Engineer: The target is a DUF393 domain-containing protein: MNKVYVDQNCSICSSYGEWISKQNNQLVIESHEMLSKQEYELDTLVFKTSSKNYYYSDAVIMSIASLGKFYKLIYILKIFPKKLRDYVYKVLSKNRYLFN

The starting nanobody, numbered sequentially along its chain, is: QVQLVESGGGLVQPGGSLRLSCAASGFTIGNYKSSWVRQAPGEGFEWVSSILDSGRIYDGDSAKGRFTTSRDDAKNTLYLQMSNLQPEDTGVYYCATRYRDEYGDSRVSWGQGTQVTVSS

Modelled complex:
């Protein structure tokens, strides 16, 4: 069972979880406090599958891509290097509570 | 120097109440997001509740209607008031605070946990 771990205290983050679970009712949405202490410290969306776990920008890209067909267009973001994508992710994530 | 210490756990009968405390030192707890989590033996963490720096509280499913989270900024302490306790609430309860270090990096401080046992 694939799982997406979100910050339930963040309006945008919890809305993402609700939206993606409506697109695929086989996805389980969990609070990020349920992660291991090491993973929780990373302060990121986490997408866990049976084969691999994804963090930062990869978690967003891969969780959306897992919805299939048109959603796989999200892979175009991989044109940007991982370090750049994760930097942008971390900047946005740092300010995520501003929209509460 | 940054430290969280939980206390207030113990043995209670079903239907009973406990108040857990999480005393912070080395930082001001009211400046950061704090959470209560719990762990039953052999299981992963279960999210109980969180309180933001703003004072806004979010409850996990296990807490709704039974547990109340609060913070006393003067005492630099986080509380979890638990009521109508049931055996499935048994576990070790941890507080965790997400803070930013001097370089702006996100860090988490964890307490050592306090045992809550609900048994008839």
């Amino acid at each position: 069972m694939n799982k997406v771990y979100v910050d339930q205290n963040c309006s945008i983050c919890s809305s993402y979880g609700e939206w993606i679970s409506k697109q695929n009712n086989q996805l389980v949405i969990e609070s990020h406090e349920m992660l291991s202490k090491q993973e929780y410290e990373l302060d990121t969306l986490v997408f866990k599958t049976s084969s691999k776990n994804y963090y930062y920008s990869d978690a967003v890209i891969m969780s959306i891509a897992s919805l299939g067909k048109f959603y796989k267009l999200i892979y175009i973001l991989k044109i940007f290097p991982k370090k750049l994508r994760d930097y942008v992710y971390k900047v946005l994530s740092k300010n995520r509570y501003l929209f509460n | 120097q940054v430290q969280l210490v939980e206390s207030g756990g113990g043995l209670v009968q079903p239907g009973g109440s406990l108040r857990l405390s999480c005393a912070a030192s080395g930082f001001t707890i009211g400046n950061y997001k704090s959470s209560w989590v719990r762990q039953a033996p052999g299981e992963g963490f279960e999210w109980v509740s969180s309180i933001l720096d703003s004072g806004r509280i979010y409850d996990g499913d296990s807490a709704k209607g039974r547990f109340t989270t609060s913070r006393d900024d003067a005492k630099n302490t986080l509380y979890l008031q638990m009521s109508n306790l049931q055996p499935e609430d048994t576990g070790v309860y941890y507080c965790a605070t997400r803070y930013r270090d001097e370089y702006g990096d996100s860090r988490v401080s964890w307490g050592q946990g306090t045992q809550v046992t609900v048994s008839s």

Analyst: Every structure and every verdict on binding here comes from a prediction, not a measurement.

Engineer: Would the R100K mutant bind the target better or worse than the starting design?

Analyst: Worse, by prediction. Binder Arg100, in CDR3, lies against target Lys94 despite their like charges. Lysine keeps the positive charge but makes no steady target contact. Arginine's broad guanidinium group may provide packing that outweighs the repulsion. The starting design remains the current lead.

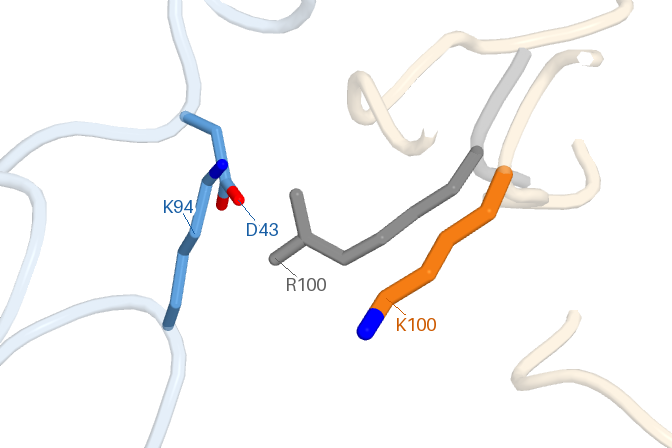
R100K beside target Asp43 and Lys94, with the old side chain gray, the new one orange and target residues blue. Here and below, any dashes link polar atoms that lie close in one sampled model; the description keeps to bonds found in a majority of the models.

Engineer: Judge the mutant with I57R, Y58S and S106M: does binding drop?

Analyst: No, predicted binding climbs. In CDR2, binder Tyr58 hydrogen-bonds to target Asn100 and the Asn9 backbone. The smaller Ser58 bonds to the target's Gln8 backbone instead and nestles against Gln8 and Asn9. Binder Arg57 grazes target Asn9, where Ile57 has no steady contact. In CDR3, Met106 trades serine's hydrogen bond to target Asp43 for packing against Glu41.

Nearby, binder Ser50 gains a backbone hydrogen bond with target Asn9, and binder Arg56 reaches target Asn100, while binder Arg100 no longer sits close to target Lys94. Removing the bulky ring may let CDR2 settle closer, but no single mutation can take the credit. All three carry forward in the current lead.

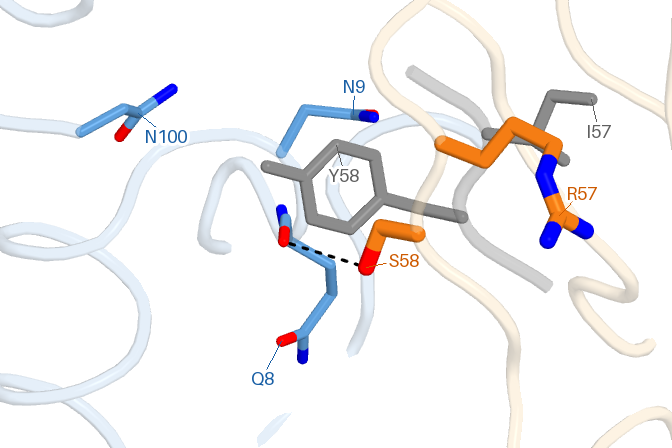
Y58S and I57R with target Gln8, Asn9 and Asn100.

Engineer: So if I introduce L52V, does binding go down?

Analyst: No, it is predicted to hold steady. Leucine and valine at this CDR2 position both rest against target Asn9 and Tyr97, so the shorter hydrophobic side chain seems sufficient. Added packing of binder Lys33 against target Asn9, and binder Arg107 against target Glu41, brings no clear benefit. The current lead keeps Leu52.

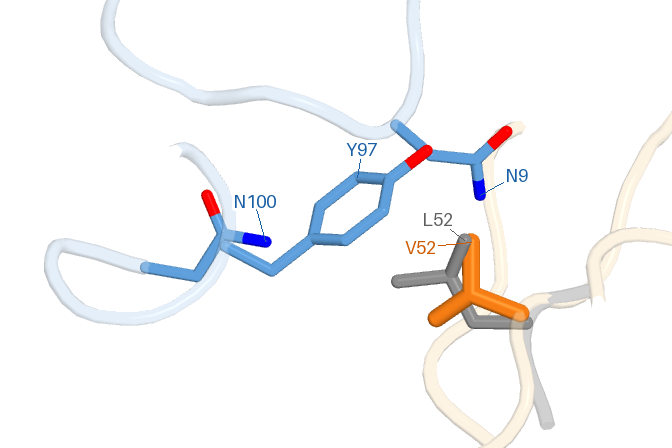
L52V with target Asn9, Tyr97 and Asn100.

Engineer: With K33R, R56L and S58Y, would the binder hold the target more firmly?

Analyst: No, far less firmly in the prediction. In the current lead, Lys33 of CDR1 forms salt bridges with target Asp7 and Glu33 and hydrogen bonds with Asn9 and His32. Binder Arg56 touches target Asn100, and binder Ser58 holds the target's Gln8 backbone. The mutant cannot be placed reliably, so its contacts are unknown, as is the mutation responsible.

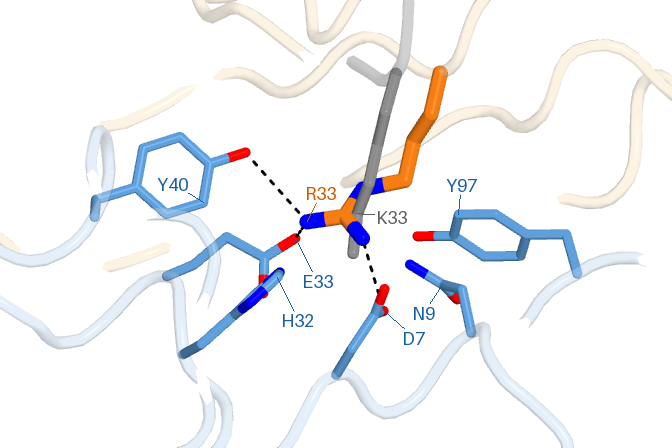
K33R with target Asp7, Asn9, His32 and Glu33.

Engineer: If L52G, R98G and V108A were made, would you call the result a stronger or weaker binder?

Analyst: Much weaker, as modelled, with no dependable bound arrangement. In the current lead's CDR3, Arg98 forms a salt bridge with target Asp43 and bonds to the Tyr40 backbone, while binder Val108 lies against target Tyr40 and Glu41. Trimming both, along with Leu52, plausibly strips away charge pairing and packing, and the glycines may loosen the loops.

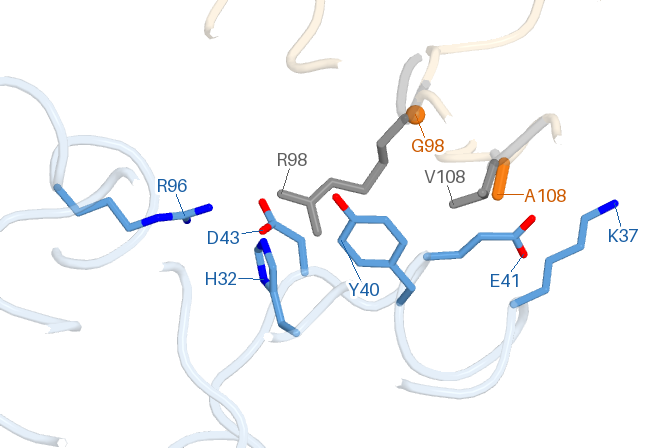
R98G and V108A, laid onto the current lead's pose, near target Tyr40, Glu41 and Asp43.

Engineer: Is combining R98V, R107K and V108H likely to strengthen binding?

Analyst: No, it is expected to weaken it greatly, and no trustworthy complex emerges. Valine cannot reproduce binder Arg98's salt bridge to target Asp43, and histidine puts a larger, polar ring where binder Val108 meets target Tyr40 and Glu41. Binder Arg107 only brushes Glu41, though its share of the loss cannot be separated.

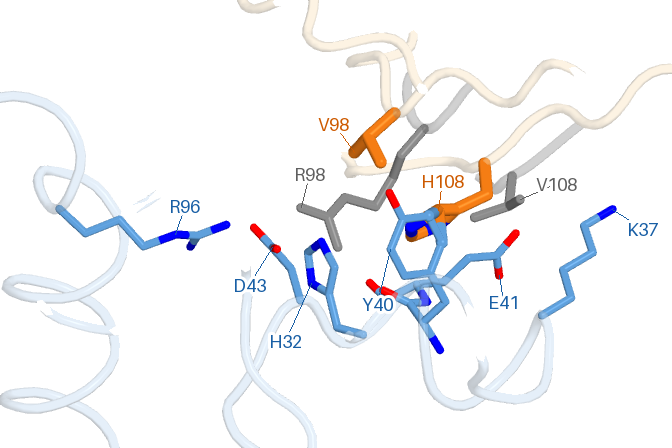
V108H and R98V with target Lys37, Tyr40, Glu41 and Asp43.

Engineer: Would a mutant with K33I, S58A and R98V bind better or worse than the current lead?

Analyst: Far worse, by prediction, and its position on the target is uncertain. The binder gives up the positive charges that pair with target Asp7, Glu33 and Asp43, plus the hydroxyl beside target Gln8. Nonpolar replacements would probably leave those acidic groups poorly satisfied.

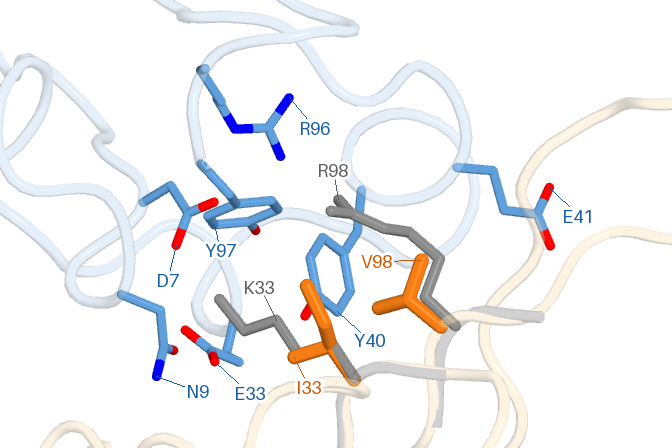
K33I and R98V, laid onto the current lead's pose, near target Asp7, Asn9, Glu33 and Tyr40.

Engineer: Judge the I51V mutant: does binding drop?

Analyst: Yes, predicted binding drops sharply, leaving no reliable docked structure. Binder Ile51, in CDR2, only skims target Asn9, so its contacts do not explain this. Valine is just one carbon smaller, and that carbon may help support the loop's shape.

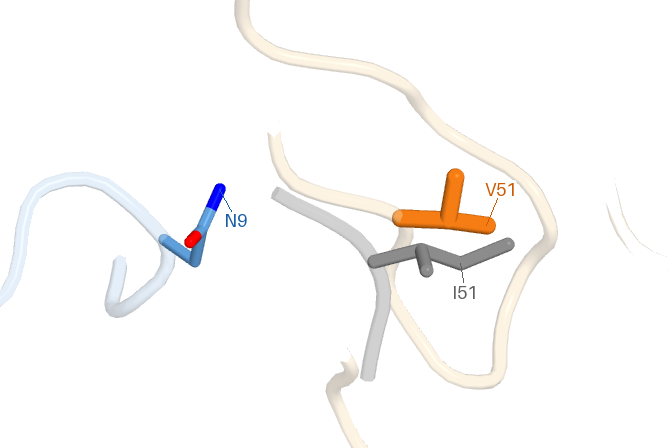
I51V with target Asn9.

Engineer: So if I introduce L52S, R56L and R98N, does binding go down?

Analyst: Yes, it falls steeply in the prediction, and the new contacts cannot be determined. Serine offers little of the hydrophobic surface that binder Leu52 presents to target Tyr97. Leucine replaces the arginine touching target Asn100, and neutral asparagine cannot form binder Arg98's salt bridge with target Asp43. Any of these could contribute.

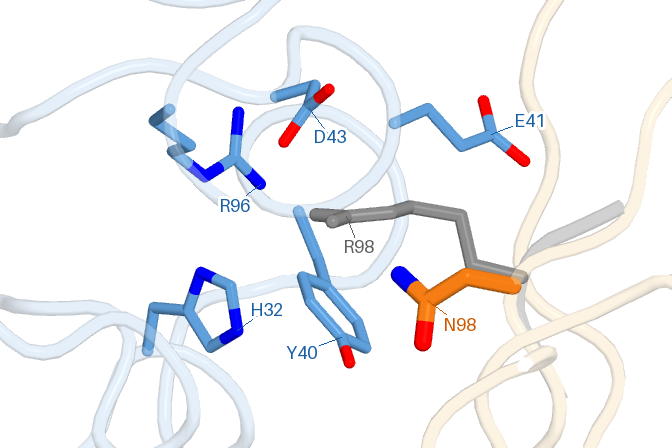
R98N, laid onto the current lead's pose, near target Tyr40, Asp43 and Arg96.

Engineer: With S50P, L52I and S58A, would the binder hold on more firmly?

Analyst: No, far less firmly as computed, with no settled placement. Binder Ser50, in CDR2, has a backbone hydrogen bond with target Asn9 and also bonds to Glu33. Proline lacks both a hydroxyl and a backbone NH, and may distort the strand. Alanine removes the binder's hydroxyl beside target Gln8, while isoleucine keeps position 52 hydrophobic. Their separate effects are hidden here.

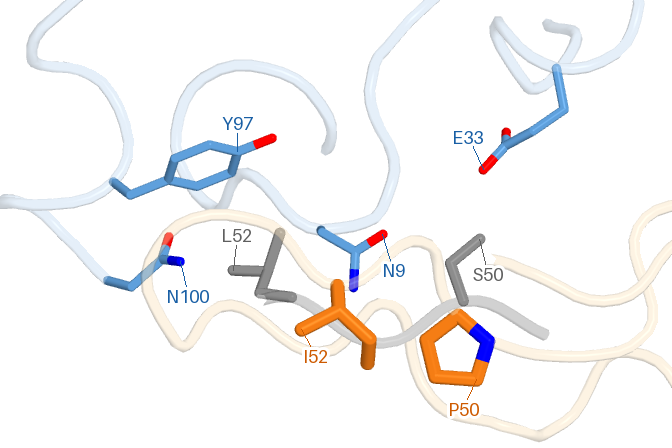
L52I and S50P, laid onto the current lead's pose, near target Asn9, Glu33 and Tyr97.

Engineer: If L52I alone were made, would you call the result stronger or weaker?

Analyst: Stronger, by prediction. Binder Ile52 meets target Asn9 and Tyr97 just as leucine does, and binder Lys33 gains packing against Asn9. That gain also appears with L52V, so it cannot fully explain the improvement. Isoleucine combines valine's branching near the backbone with leucine's size, which may fit this surface more closely. L52I joins the current lead.

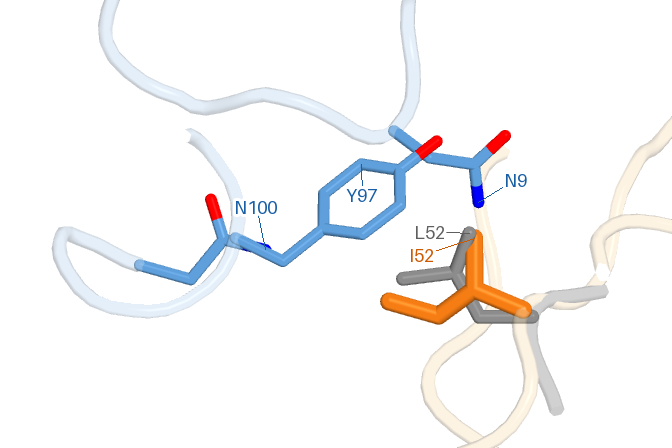
L52I with target Asn9, Tyr97 and Asn100.

Engineer: Is combining I52L, R57Y and S58R likely to strengthen binding?

Analyst: No, it is predicted to weaken it greatly. Binder Leu52 now touches target Asn9 but misses Tyr97. Neither Tyr57 nor Arg58 of the binder keeps a steady contact, so their predecessors' contacts with target Asn9 and the bond to the Gln8 backbone disappear. Arginine may be too long for serine's place, though it is not tested alone.

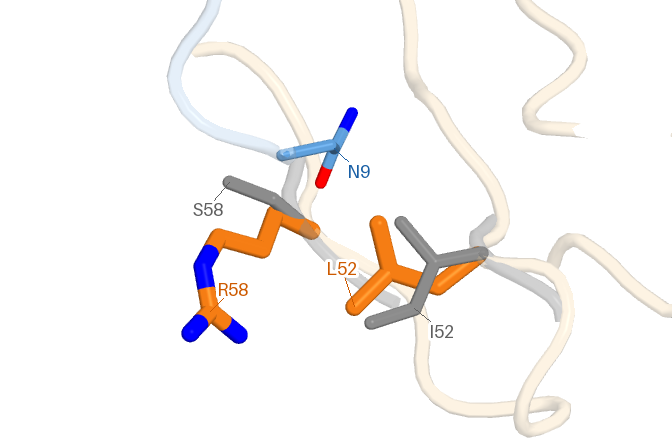
I52L and S58R near target Asn9, with the current lead laid onto the mutant's pose.

Engineer: Would K33R alone bind better or worse than the current lead?

Analyst: Far worse, as modelled. Binder Arg33 keeps the salt bridges to target Asp7 and Glu33 and the hydrogen bond to Asn9, but it bonds to Ser31 instead of His32 and presses against Asp7 instead of Asn9. Binder Val108 also loses its backbone hydrogen bond with target Lys37. Charge alone seems insufficient: the larger guanidinium may shift how the binder sits.

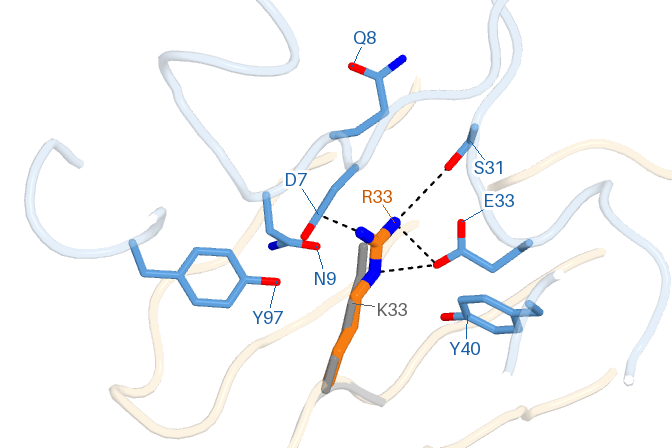
K33R with target Asp7, Asn9, Ser31 and Glu33.

Engineer: Judge the I51Y mutant: does binding drop?

Analyst: Yes, computed binding drops a long way. Either side chain makes only glancing contact with target Asn9. The losses lie elsewhere: binder framework residue Phe45 leaves target Met34, and binder Val108 loses its backbone bond with target Lys37. Since both smaller and larger replacements fare badly, Ile51 probably helps shape the binder itself.

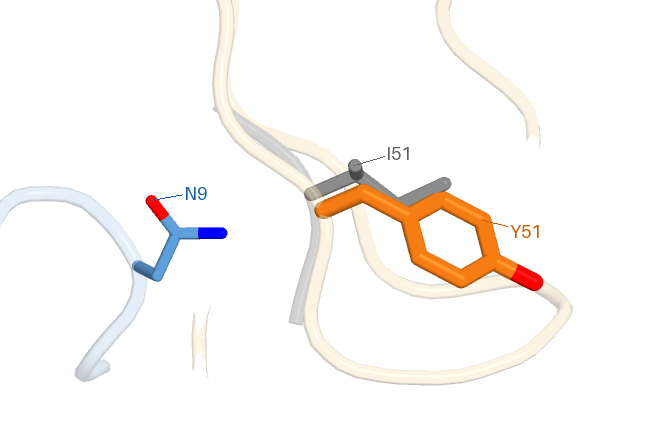
I51Y with target Asn9.

Engineer: So if I introduce K33D, R107L and V108L, does binding go down?

Analyst: Yes, a large drop is predicted, without a credible bound structure. Aspartate would face target Asp7 and Glu33 with a repelling charge. Leu107 cannot keep the salt bridge that the current lead's Arg107 makes with target Glu41, and the binder's bulkier Leu108 may crowd target Tyr40 and Glu41.

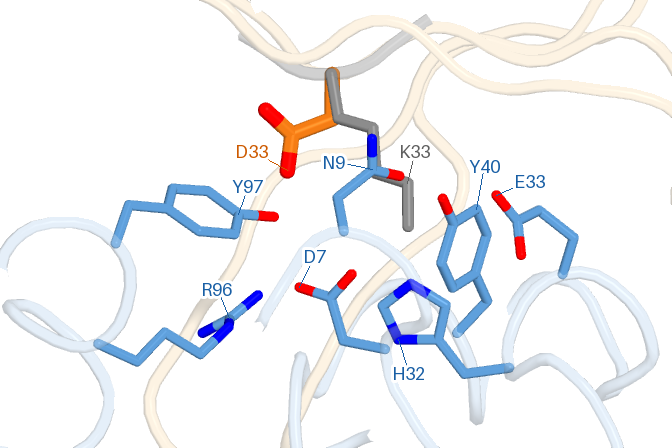
K33D, laid onto the current lead's pose, near target Asp7, Asn9, His32 and Glu33.

Engineer: With I52V, S58L and R98P, would the binder hold the target more firmly?

Analyst: No, it is expected to hold far less firmly, and its placement is unresolved. Proline cannot replace binder Arg98's bonds to target Tyr40 and Asp43, and may bend CDR3. Leucine puts nonpolar bulk where binder Ser58 meets the target's Gln8 backbone. Valine at 52 is tolerated in an earlier mutant, which makes the other two mutations likelier causes.

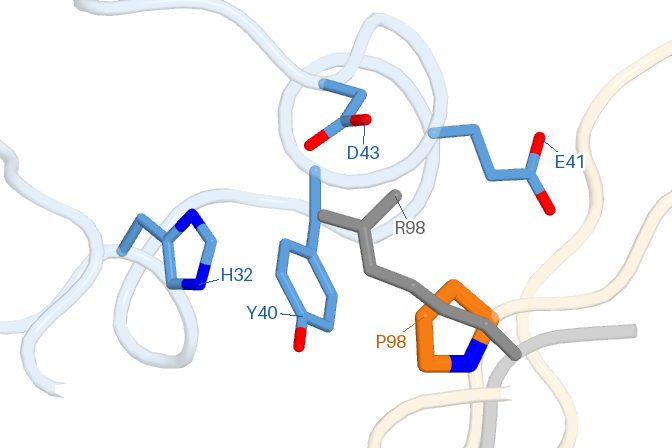
R98P, laid onto the current lead's pose, near target Tyr40, Glu41 and Asp43.

Engineer: If S50T, R56W and S58N were made, would you call the result stronger or weaker?

Analyst: Much weaker, by prediction, with no reliable view of the new contacts. The current lead's Ser50 and Ser58 lie along target Gln8 and Asn9, and its Arg56 touches target Asn100. Threonine and asparagine can still hydrogen-bond but need more room, and tryptophan is bulky and rigid, so crowding is plausible.

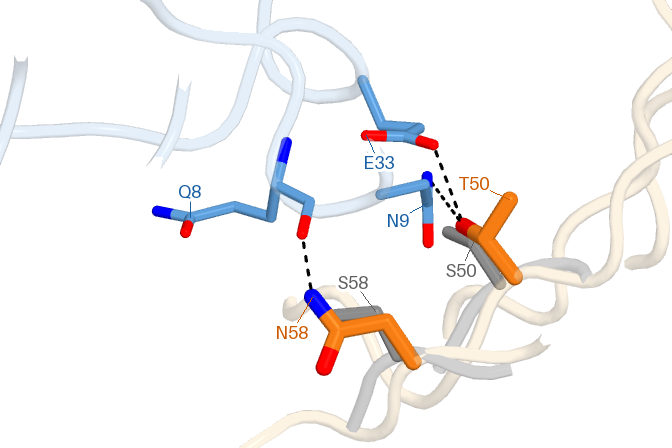
S58N and S50T with target Gln8, Asn9 and Glu33.

Engineer: Is combining S50Y, I51A and S58V likely to strengthen binding?

Analyst: No, predicted binding is far weaker, and the complex is poorly defined. Tyrosine and valine enlarge the binder serines that bond with target Asn9 and Gln8, while alanine removes most of binder Ile51's side chain. Together they may obstruct the contact surface and undermine its support.

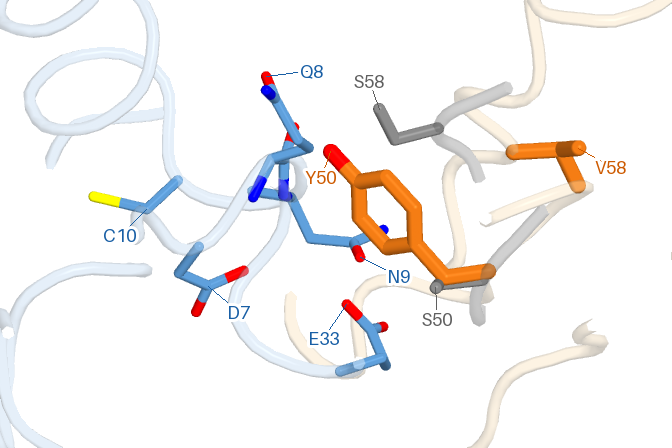
S50Y and S58V, laid onto the current lead's pose, near target Gln8, Asn9 and Glu33.

Engineer: Would a mutant with S50Y, I51S and R98D bind better or worse than the current lead?

Analyst: Far worse, as computed, with no convincing fit. Aspartate reverses the binder charge that pairs with target Asp43. Tyrosine adds a ring where binder Ser50 approaches target Asn9, and serine replaces the binder's hydrophobic Ile51. Repulsion, crowding and lost loop support could all contribute.

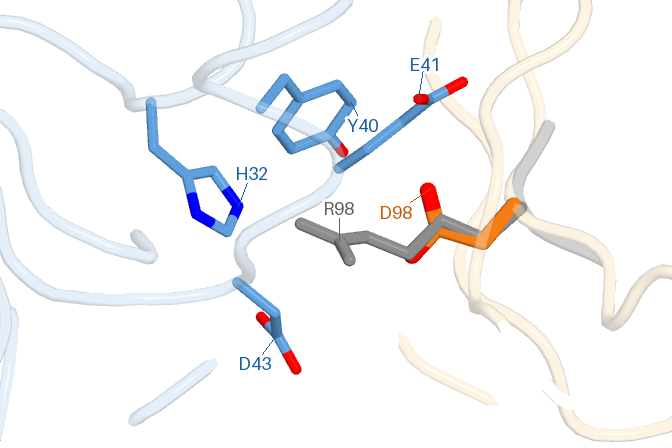
R98D, laid onto the current lead's pose, near target Tyr40, Glu41 and Asp43.

Engineer: Which design is best overall?

Analyst: The one carrying L52I, I57R, Y58S and S106M. It is predicted to bind better than the start, with a confidently modelled interface. Its sequence is: QVQLVESGGGLVQPGGSLRLSCAASGFTIGNYKSSWVRQAPGEGFEWVSSIIDSGRRSDGDSAKGRFTTSRDDAKNTLYLQMSNLQPEDTGVYYCATRYRDEYGDMRVSWGQGTQVTVSS

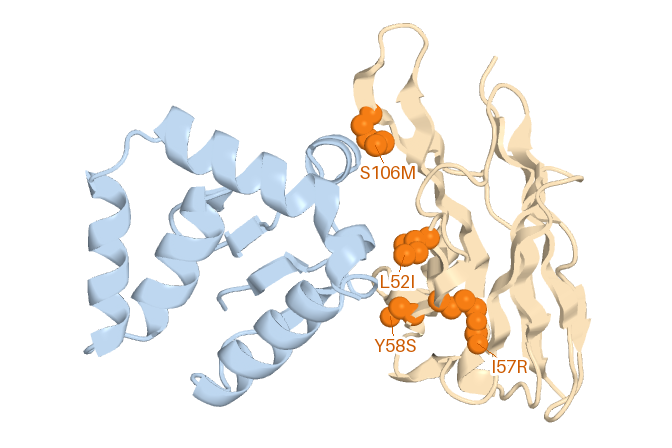
The whole final complex, with the target pale blue, the binder pale orange and side chains that differ from the start as orange spheres.

Engineer: What does this target want from a binder?

Analyst: The predictions favor positive charges facing its acidic residues: binder Lys33 against target Asp7 and Glu33, binder Arg98 against target Asp43, and binder Arg107 against target Glu41. At 33, even arginine is a poor substitute for lysine. The evidence for 98 and 107 is less direct, because they change only alongside other positions.

Around target Gln8, Asn9 and Tyr97, they favor a compact CDR2, with small serines at 50 and 58, isoleucine at 52 and Ile51 retained as likely support. Binder Val108 supplies modest hydrophobic bulk against target Tyr40 and Glu41. The binder's Ser35, Val37, Phe45 and Trp47 cover the area around target Glu33 and Met34, though no mutant tests them.

The predictions argue against resizing binder Ile51, and against combinations that remove or reverse the paired charges, enlarge those CDR2 serines, or put glycine or proline at contact positions.